Target, a bacterial NADPH-dependent FMN reductase-like domain-containing protein: MPPYRPREIAMPDHVLVLYGSYRSDRQGIRLADYLVRAFADRGATAELIDAKAIGLPMLDRMYKEYPAGTAPAALEELAGKIRAADAFVFVTGEYNWGQQPGLKNLTDHFLEEWFWRPAAIASYSAGRLAGAHASVAWHGTLTEMAWW

Starting minibinder, 71 residues: GLVDMRVYFNGRADDDDEPRNVLVLDEEVSPDELVDKALEAARAFAEIIAGADDEEELDERLERFAERLSQ

The predicted pose of the binder on its target:
Amino acid sequence: MPPYRPREIAMPDHVLVLYGSYRSDRQGIRLADYLVRAFADRGATAELIDAKAIGLPMLDRMYKEYPAGTAPAALEELAGKIRAADAFVFVTGEYNWGQQPGLKNLTDHFLEEWFWRPAAIASYSAGRLAGAHASVAWHGTLTEMAWW
Amino acid sequence: GLVDMRVYFNGRADDDDEPRNVLVLDEEVSPDELVDKALEAARAFAEIIAGADDEEELDERLERFAERLSQ
């Protein structure tokens, strides 16, 4: 039986801020960087996961589909980071098809590694509706993919 | 500017064929509000997971938390 936590424990939670755009103008990277700093300013730790910088291949096999010891090193490293985080923030902008392809490709590589942690979607655009179309599309995607 | 924020908890699956995520919050917020709410959610979720003895109690605690956030 876990003991009661003191009411005043501020959890310096470790958060992954995930950004998937491959676009050269990368407006969302500034938001992602701001969020990482803002978490740190509050005593948490945060790490930017930049799909373009990692260079994930187009999805072929999900991480869970690899026999033990055979997954590419990039997927093993990313799986470890996902498992270690207490929460996720997905930073996405509106795109012609409603979702950023790079971020969707990243999230499609993993399933169980996301389970039992809260996730937030932060969407943006230049308009008054602030990326509402991308946020709606990601809601449908996460629901259909049975985000655990 | 403002961003759209949605917060999900990874909810209990009643069976492995139909897992659920619980949408807890859906609003426009500043990036600073997003960070504050994300940390609140992470803390609350960690407490809910650590404090529940079984899946039924876990579901009850998640429901109460979602009700608090919807005010």

All structures and binding effects described here were predicted by computation, and none was measured.

## Round 1: Y8D

Y8D, in the binder's first strand, left predicted affinity essentially unchanged. The tyrosine had made a backbone hydrogen bond with target A119, lain against I121, H139 and L142, and hydrogen-bonded to H139. The short, charged aspartate only grazed target A119, A120 and I121. The pose shifted, and binder D4 lost its backbone bond to target S123. Why these losses cost so little was unclear. The starting design remained the reference.

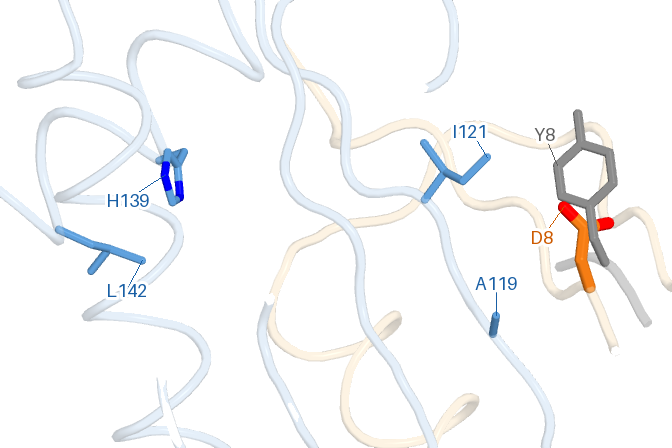
Y8D beside target A119, I121, H139 and L142, with the old side chain gray, the new one orange and target residues blue. The close-ups each come from a single predicted structure, whose polar contacts are dashed; the description keeps to bonds found in a majority of the models.

## Round 2: A42R

With A42R, in the binder's first helix, the design ranked higher. The alanine had hardly reached target D13, D86, A87 and P118. Arginine rested against them all and formed salt bridges with D13 and D86, so a long, positive side chain probably suited these acidic loops. Binder N10 also gained contact with target W147, and binder A46 and I49 with target P6. This became the reference.

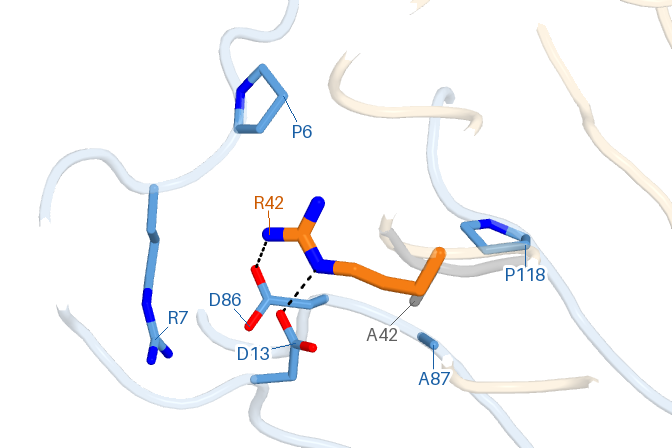
A42R with target D13, D86, A87 and P118.

## Round 3: D26N

D26N made no real difference to the ranking. Neither residue at this second-strand position touched the target consistently, which may explain why removing the charge mattered little. Binder L34 lost contact with target L35, and binder I49 with target P6. The mutation was not kept.

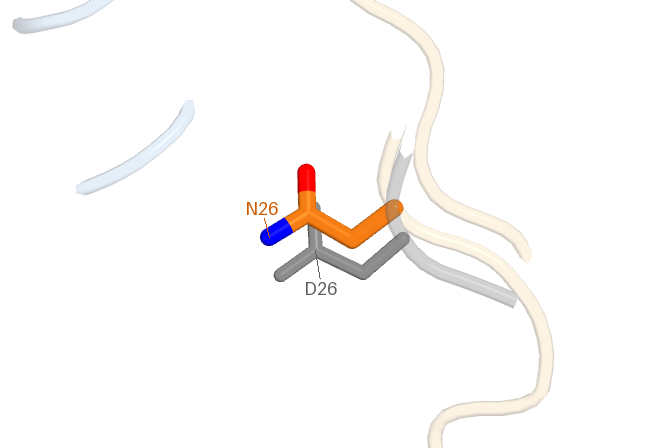
D26N, with no target residue near enough to be drawn.

## Round 4: P31A

Predicted affinity held steady with P31A, in the first helix. The proline ring had sat against target L31 and Y34, while the smaller alanine reached only Y34. Binder L34 also lost touch with target L35. The extra nonpolar contact seemed dispensable, but the reference kept its proline.

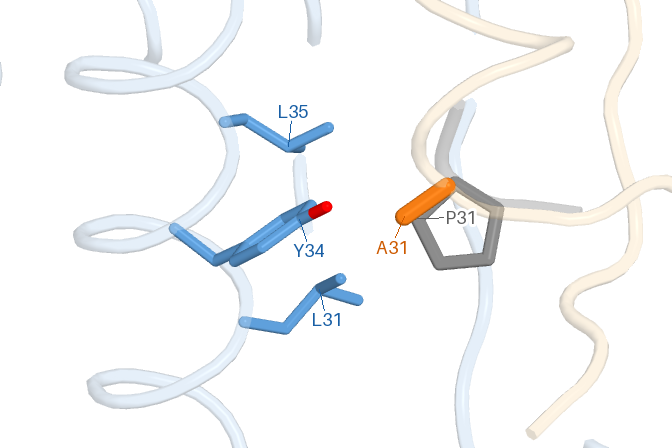
P31A next to target L31, Y34 and L35.

## Round 5: L39W

L39W, further along that helix, ranked lower. Leucine had fitted against target D13, F39 and R42. Tryptophan kept D13 and reached A44, but left F39 and R42, suggesting that its large, rigid ring could not sit against the target helix as leucine did. Target W147 traded binder N10 for P19, and binder R42 gained a hydrogen bond to the target D86 backbone. Leucine stayed.

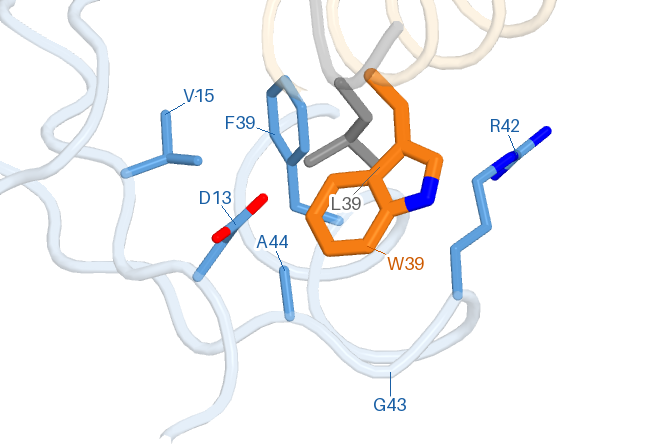
L39W among target D13, F39, R42 and A44.

## Round 6: G1A

The ranking stayed level after G1A, at the binder's N-terminus. Neither residue made lasting contact with the target, so the added methyl group apparently had nothing to engage. Binder A46 lost contact with target P6, and the reference was unchanged.

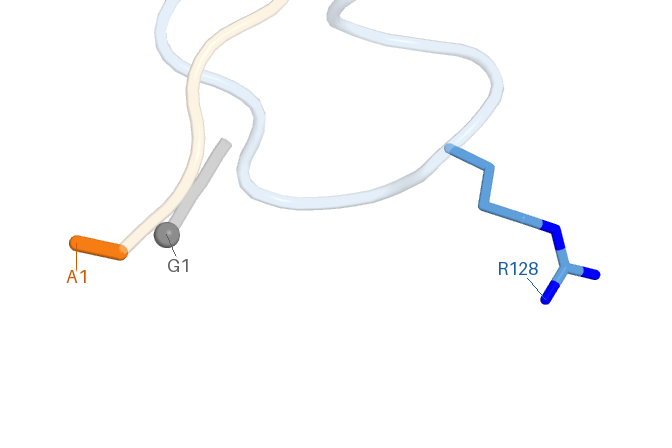
G1A with target R128.

## Round 7: Y8H

Y8H ranked alongside the reference. Histidine preserved the backbone bond to target A119 and lay against H139 and L142, but gave up tyrosine's I121 contact and hydrogen bond to H139. Elsewhere, binder N10 gained a backbone bond with target R117 and binder L23 met target H139, while binder L34 left target L35. As in round 1, the tyrosine appeared replaceable, though it stayed in the reference.

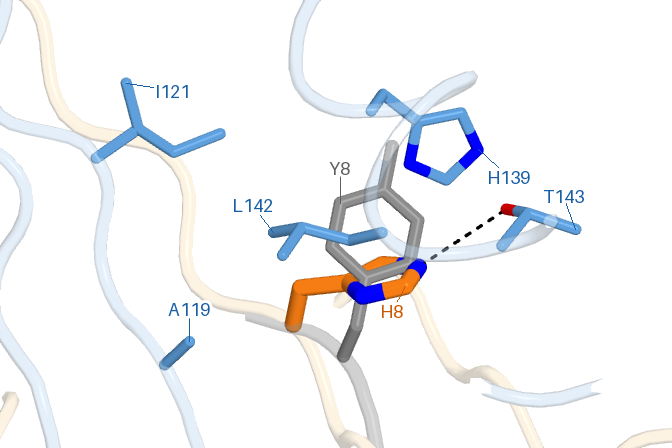
Y8H near target A119, I121, H139 and L142.

## Round 8: F45W

F45W, in the first helix, had little effect on predicted affinity. Phenylalanine had covered target W116, R117 and P118. Tryptophan kept W116 and P118 and added a hydrogen bond to the W116 backbone. Binder N10 moved from target W147 to W116, binder L39 lost target D13, and binder R42 lost target A87. Gains and losses may have cancelled, and the mutation was set aside.

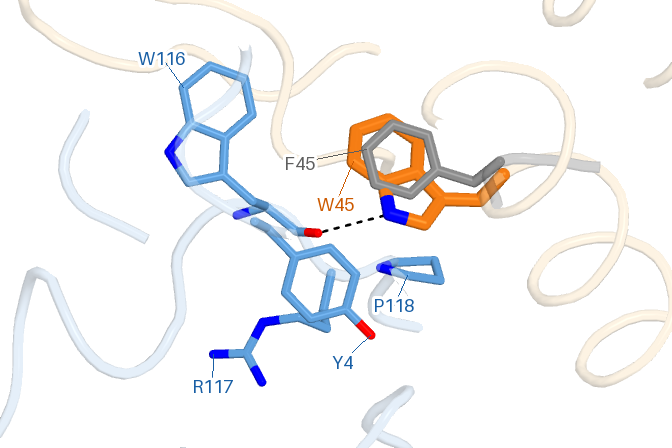
F45W against target W116, R117 and P118.

## Round 9: D4R

Predicted affinity was higher with D4R, in the first strand. Both residues made a backbone hydrogen bond with target S123, but arginine lost the aspartate's bond to the target A132 backbone and found no new partner. The contacts therefore did not explain the gain. Reversing a charge on this very acidic binder may have helped at longer range. D4R entered the reference.

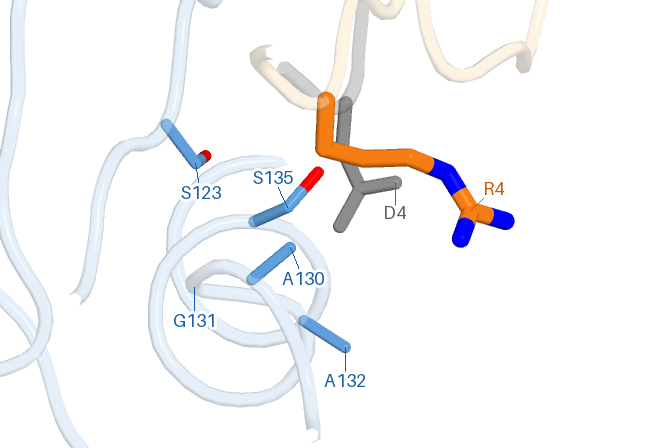
D4R with target S123, A132 and S135.

## Round 10: Y8F/A13L

Together, Y8F/A13L ranked higher. Phenylalanine kept the backbone bond to target A119 and the contacts with I121 and L142, while exchanging H139 for W148. In the binder loop after the first strand, A13 had made no stable contact, whereas leucine reached target F115. Binder N21 also met target W148, and binder I49 met target W116. Both mutations put nonpolar side chains against nonpolar surface, a plausible benefit, but neither was tested alone. Both were carried forward.

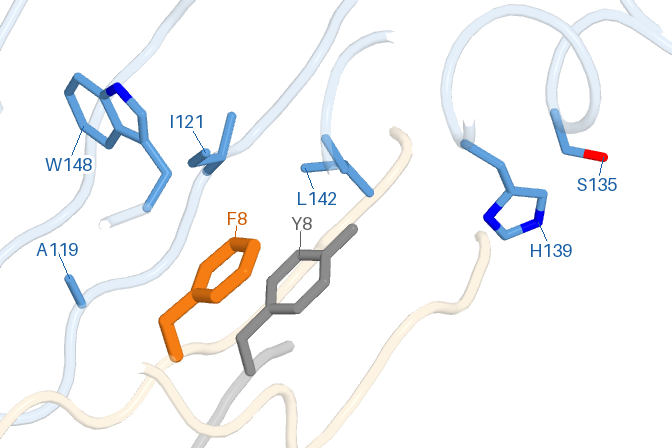
Y8F among target A119, I121, H139, L142 and W148.

## Round 11: E28G

E28G, in the second strand, lowered predicted affinity. Neither residue held a contact with the target, and binder V3 even gained one with target L31, so the interface offered no explanation. Glycine's flexibility may have made the binder's own strand less stable. The glutamate was retained.

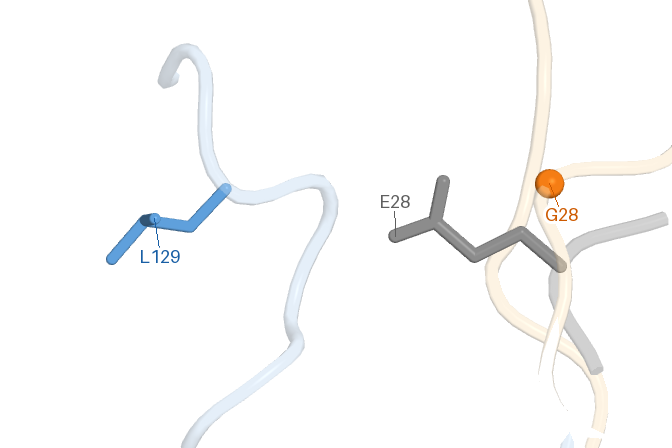
E28G with target L129.

## Round 12: R4V/D36N

The R4V/D36N design ranked lower. Valine preserved the first strand's backbone bond to target S123 and added contact with A130. In the first helix, binder D36 had formed a salt bridge with target R42, which neutral asparagine reduced to a hydrogen bond. Losing either that charge pairing or the arginine introduced in round 9 could have been responsible. Neither mutation was kept.

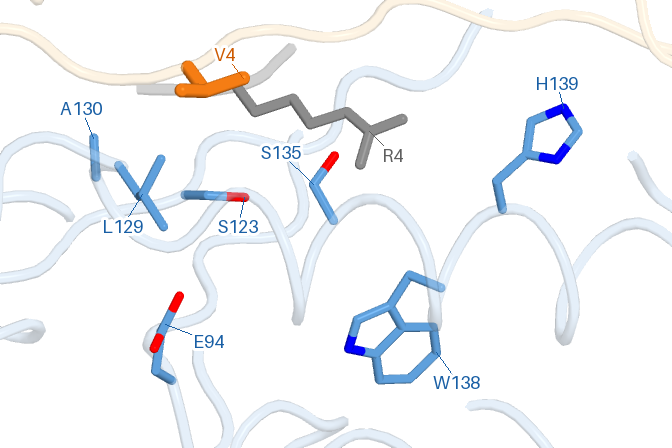
R4V near target S123, A130 and S135.

## Round 13: D36E

With D36E, predicted affinity was much the same. The longer glutamate maintained the salt bridge with target R42 and also leaned against it. Binder V7 gained contact with target A120, and binder R12 with target F115. Either acid seemed able to serve here, and the reference kept aspartate.

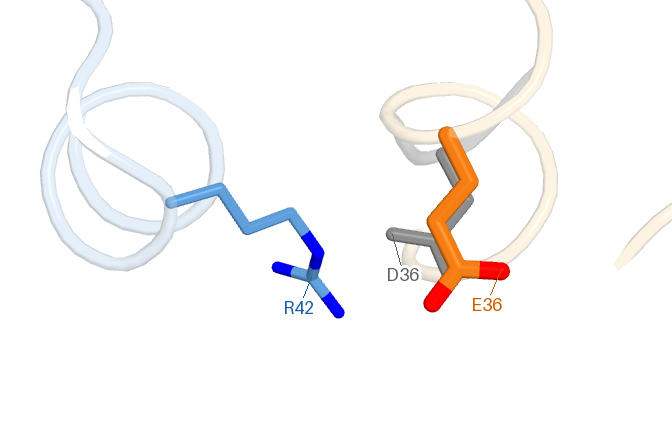
D36E with target R42.

## Round 14: G11Q

G11Q, in the first strand, neither raised nor lowered the ranking appreciably. Both residues hydrogen-bonded to target W116 through their backbone, an interaction that needs no particular side chain. Glutamine added nothing further and was not adopted.

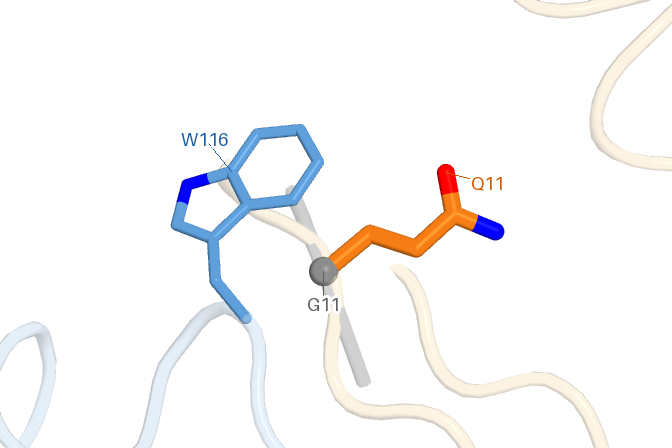
G11Q beside target W116.

## Round 15: V7L

V7L raised predicted affinity. This first-strand valine had only brushed target A119 and A120, whereas leucine settled against A120. Its extra reach probably filled space left by the small target alanine. Binder V3 gained contact with target L31, although binder R42 lost target A87 and binder I49 lost target P2. This design became the reference.

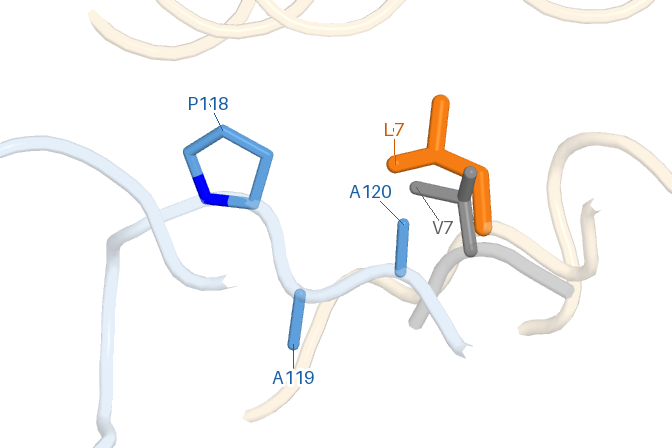
V7L next to target P118, A119 and A120.

## Round 16: R4F/D14M

Predicted affinity was far lower for R4F/D14M. Phenylalanine kept the backbone bond to target S123 and added contacts with A132 and S135, while loop position 14 stayed clear of the target with either residue. Binder R6 gained target H139, but binder M5 lost target A120 and binder A41 lost target P118. These changes did not readily account for so large a drop. As in round 12, R4 had been replaced, but a second mutation again obscured the cause. The pair was discarded.

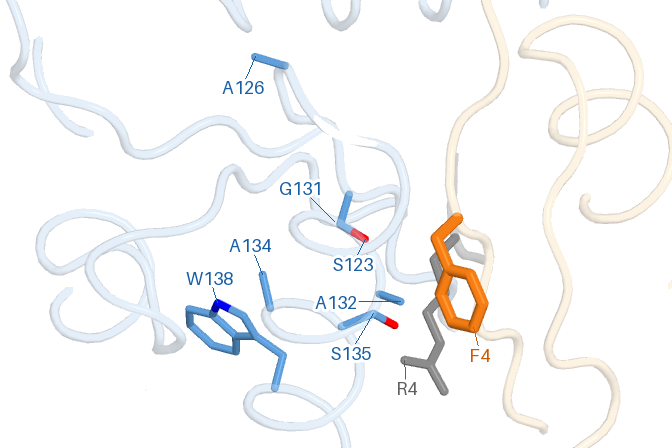
R4F with target S123, A132 and S135.

## Round 17: R42F

R42F ranked lower. Phenylalanine gave up the salt bridges with target D13 and D86 for a largely nonpolar patch formed by P12, V15, F39, A87, V89, P118 and A119. Binder R43 gained contact with target M11 and P12. However, binder M5 lost target A120, and target W116 lost both its backbone bond with binder N10 and its contact with binder L13. Broader nonpolar contact apparently could not replace the charge pairing, and arginine stayed.

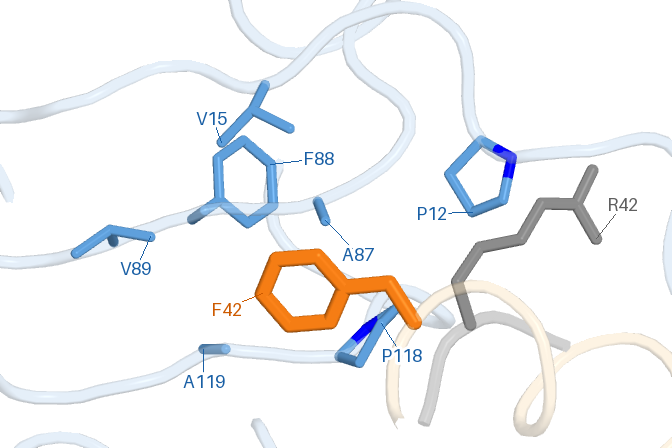
R42F among target P12, V15, A87, V89, P118 and A119.

## Round 18: A38T

The design with A38T, in the first helix, ranked higher. Both alanine and threonine touched target F39. Binder P19 gained contact with target L111, while binder M5 lost target A120. The somewhat larger threonine may have fitted more snugly, though the contacts gave no clear reason. It was carried forward.

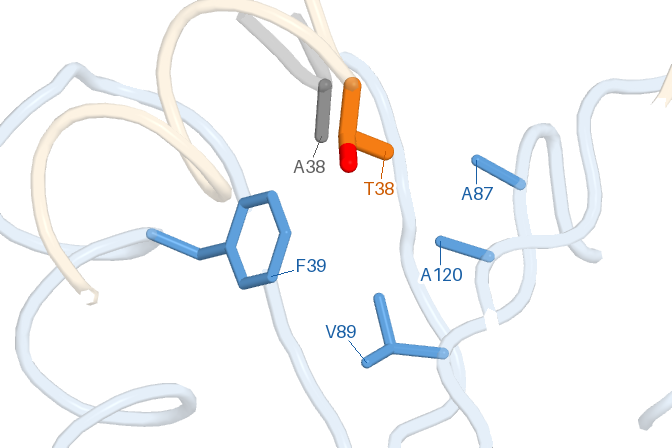
A38T with target F39, A87, V89 and A120.

## Round 19: R42H

Predicted affinity was lower with R42H. Histidine still touched target D13 and D86 but, being shorter and mostly uncharged, formed no salt bridge with either. Binder R43 picked up a salt bridge with D13, apparently too little to compensate. As in round 17, the result pointed to charge pairing from position 42, and the reference stood.

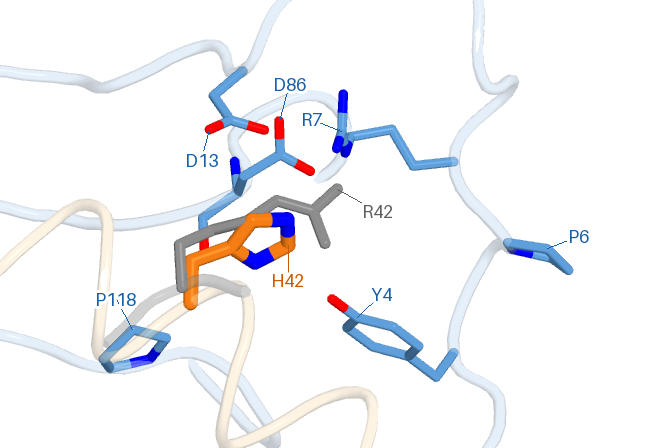
R42H near target D13, D86 and P118.

## The final design

The best design came from round 18 and carried D4R/V7L/Y8F/A13L/A38T/A42R. It ranked far higher than the start, and its interface was predicted with confidence.

Final sequence: GLVRMRLFFNGRLDDDDEPRNVLVLDEEVSPDELVDKTLEARRAFAEIIAGADDEEELDERLERFAERLSQ

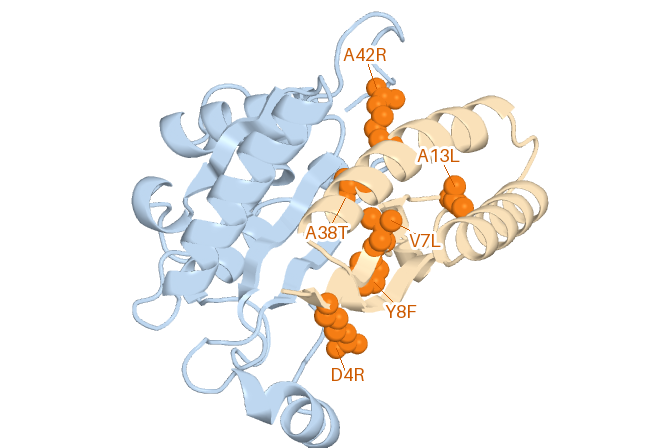
The whole final complex, with the target pale blue, the binder pale orange and the side chains that differ from the start as orange spheres.

## What the predictions favor

The models favored a binder strand laid along the target's strand, with backbone bonds from binder positions 4, 6, 8 and 10 to target S123, I121, A119 and W116. Arginine was preferred to aspartate at position 4, for uncertain reasons, and leucine to valine at position 7, against target A120. Position 8 was tolerant, and its phenylalanine was favored only as tested, together with L13.

The first helix carried the other main part of the interface. Binder L34, V35, T38 and L39 covered the surface around target L35, F39 and V89, with threonine preferred to alanine at 38. An aromatic residue at 45, either phenylalanine or tryptophan, lay over target P118. Complementary charges bordered this surface: binder R42 paired with target D13 and D86, while binder D32 and D36 paired with target R42, and glutamate served equally at 36.

The predictions argued against tryptophan at binder position 39, glycine at 28, and replacing the arginine at 42 with phenylalanine or histidine. They also suggested caution about hydrophobic residues at 4 and a neutral one at 36, although those were tried only in pairs. Overall, they favored keeping the strand pairing and salt bridges while enlarging nonpolar contact in modest steps.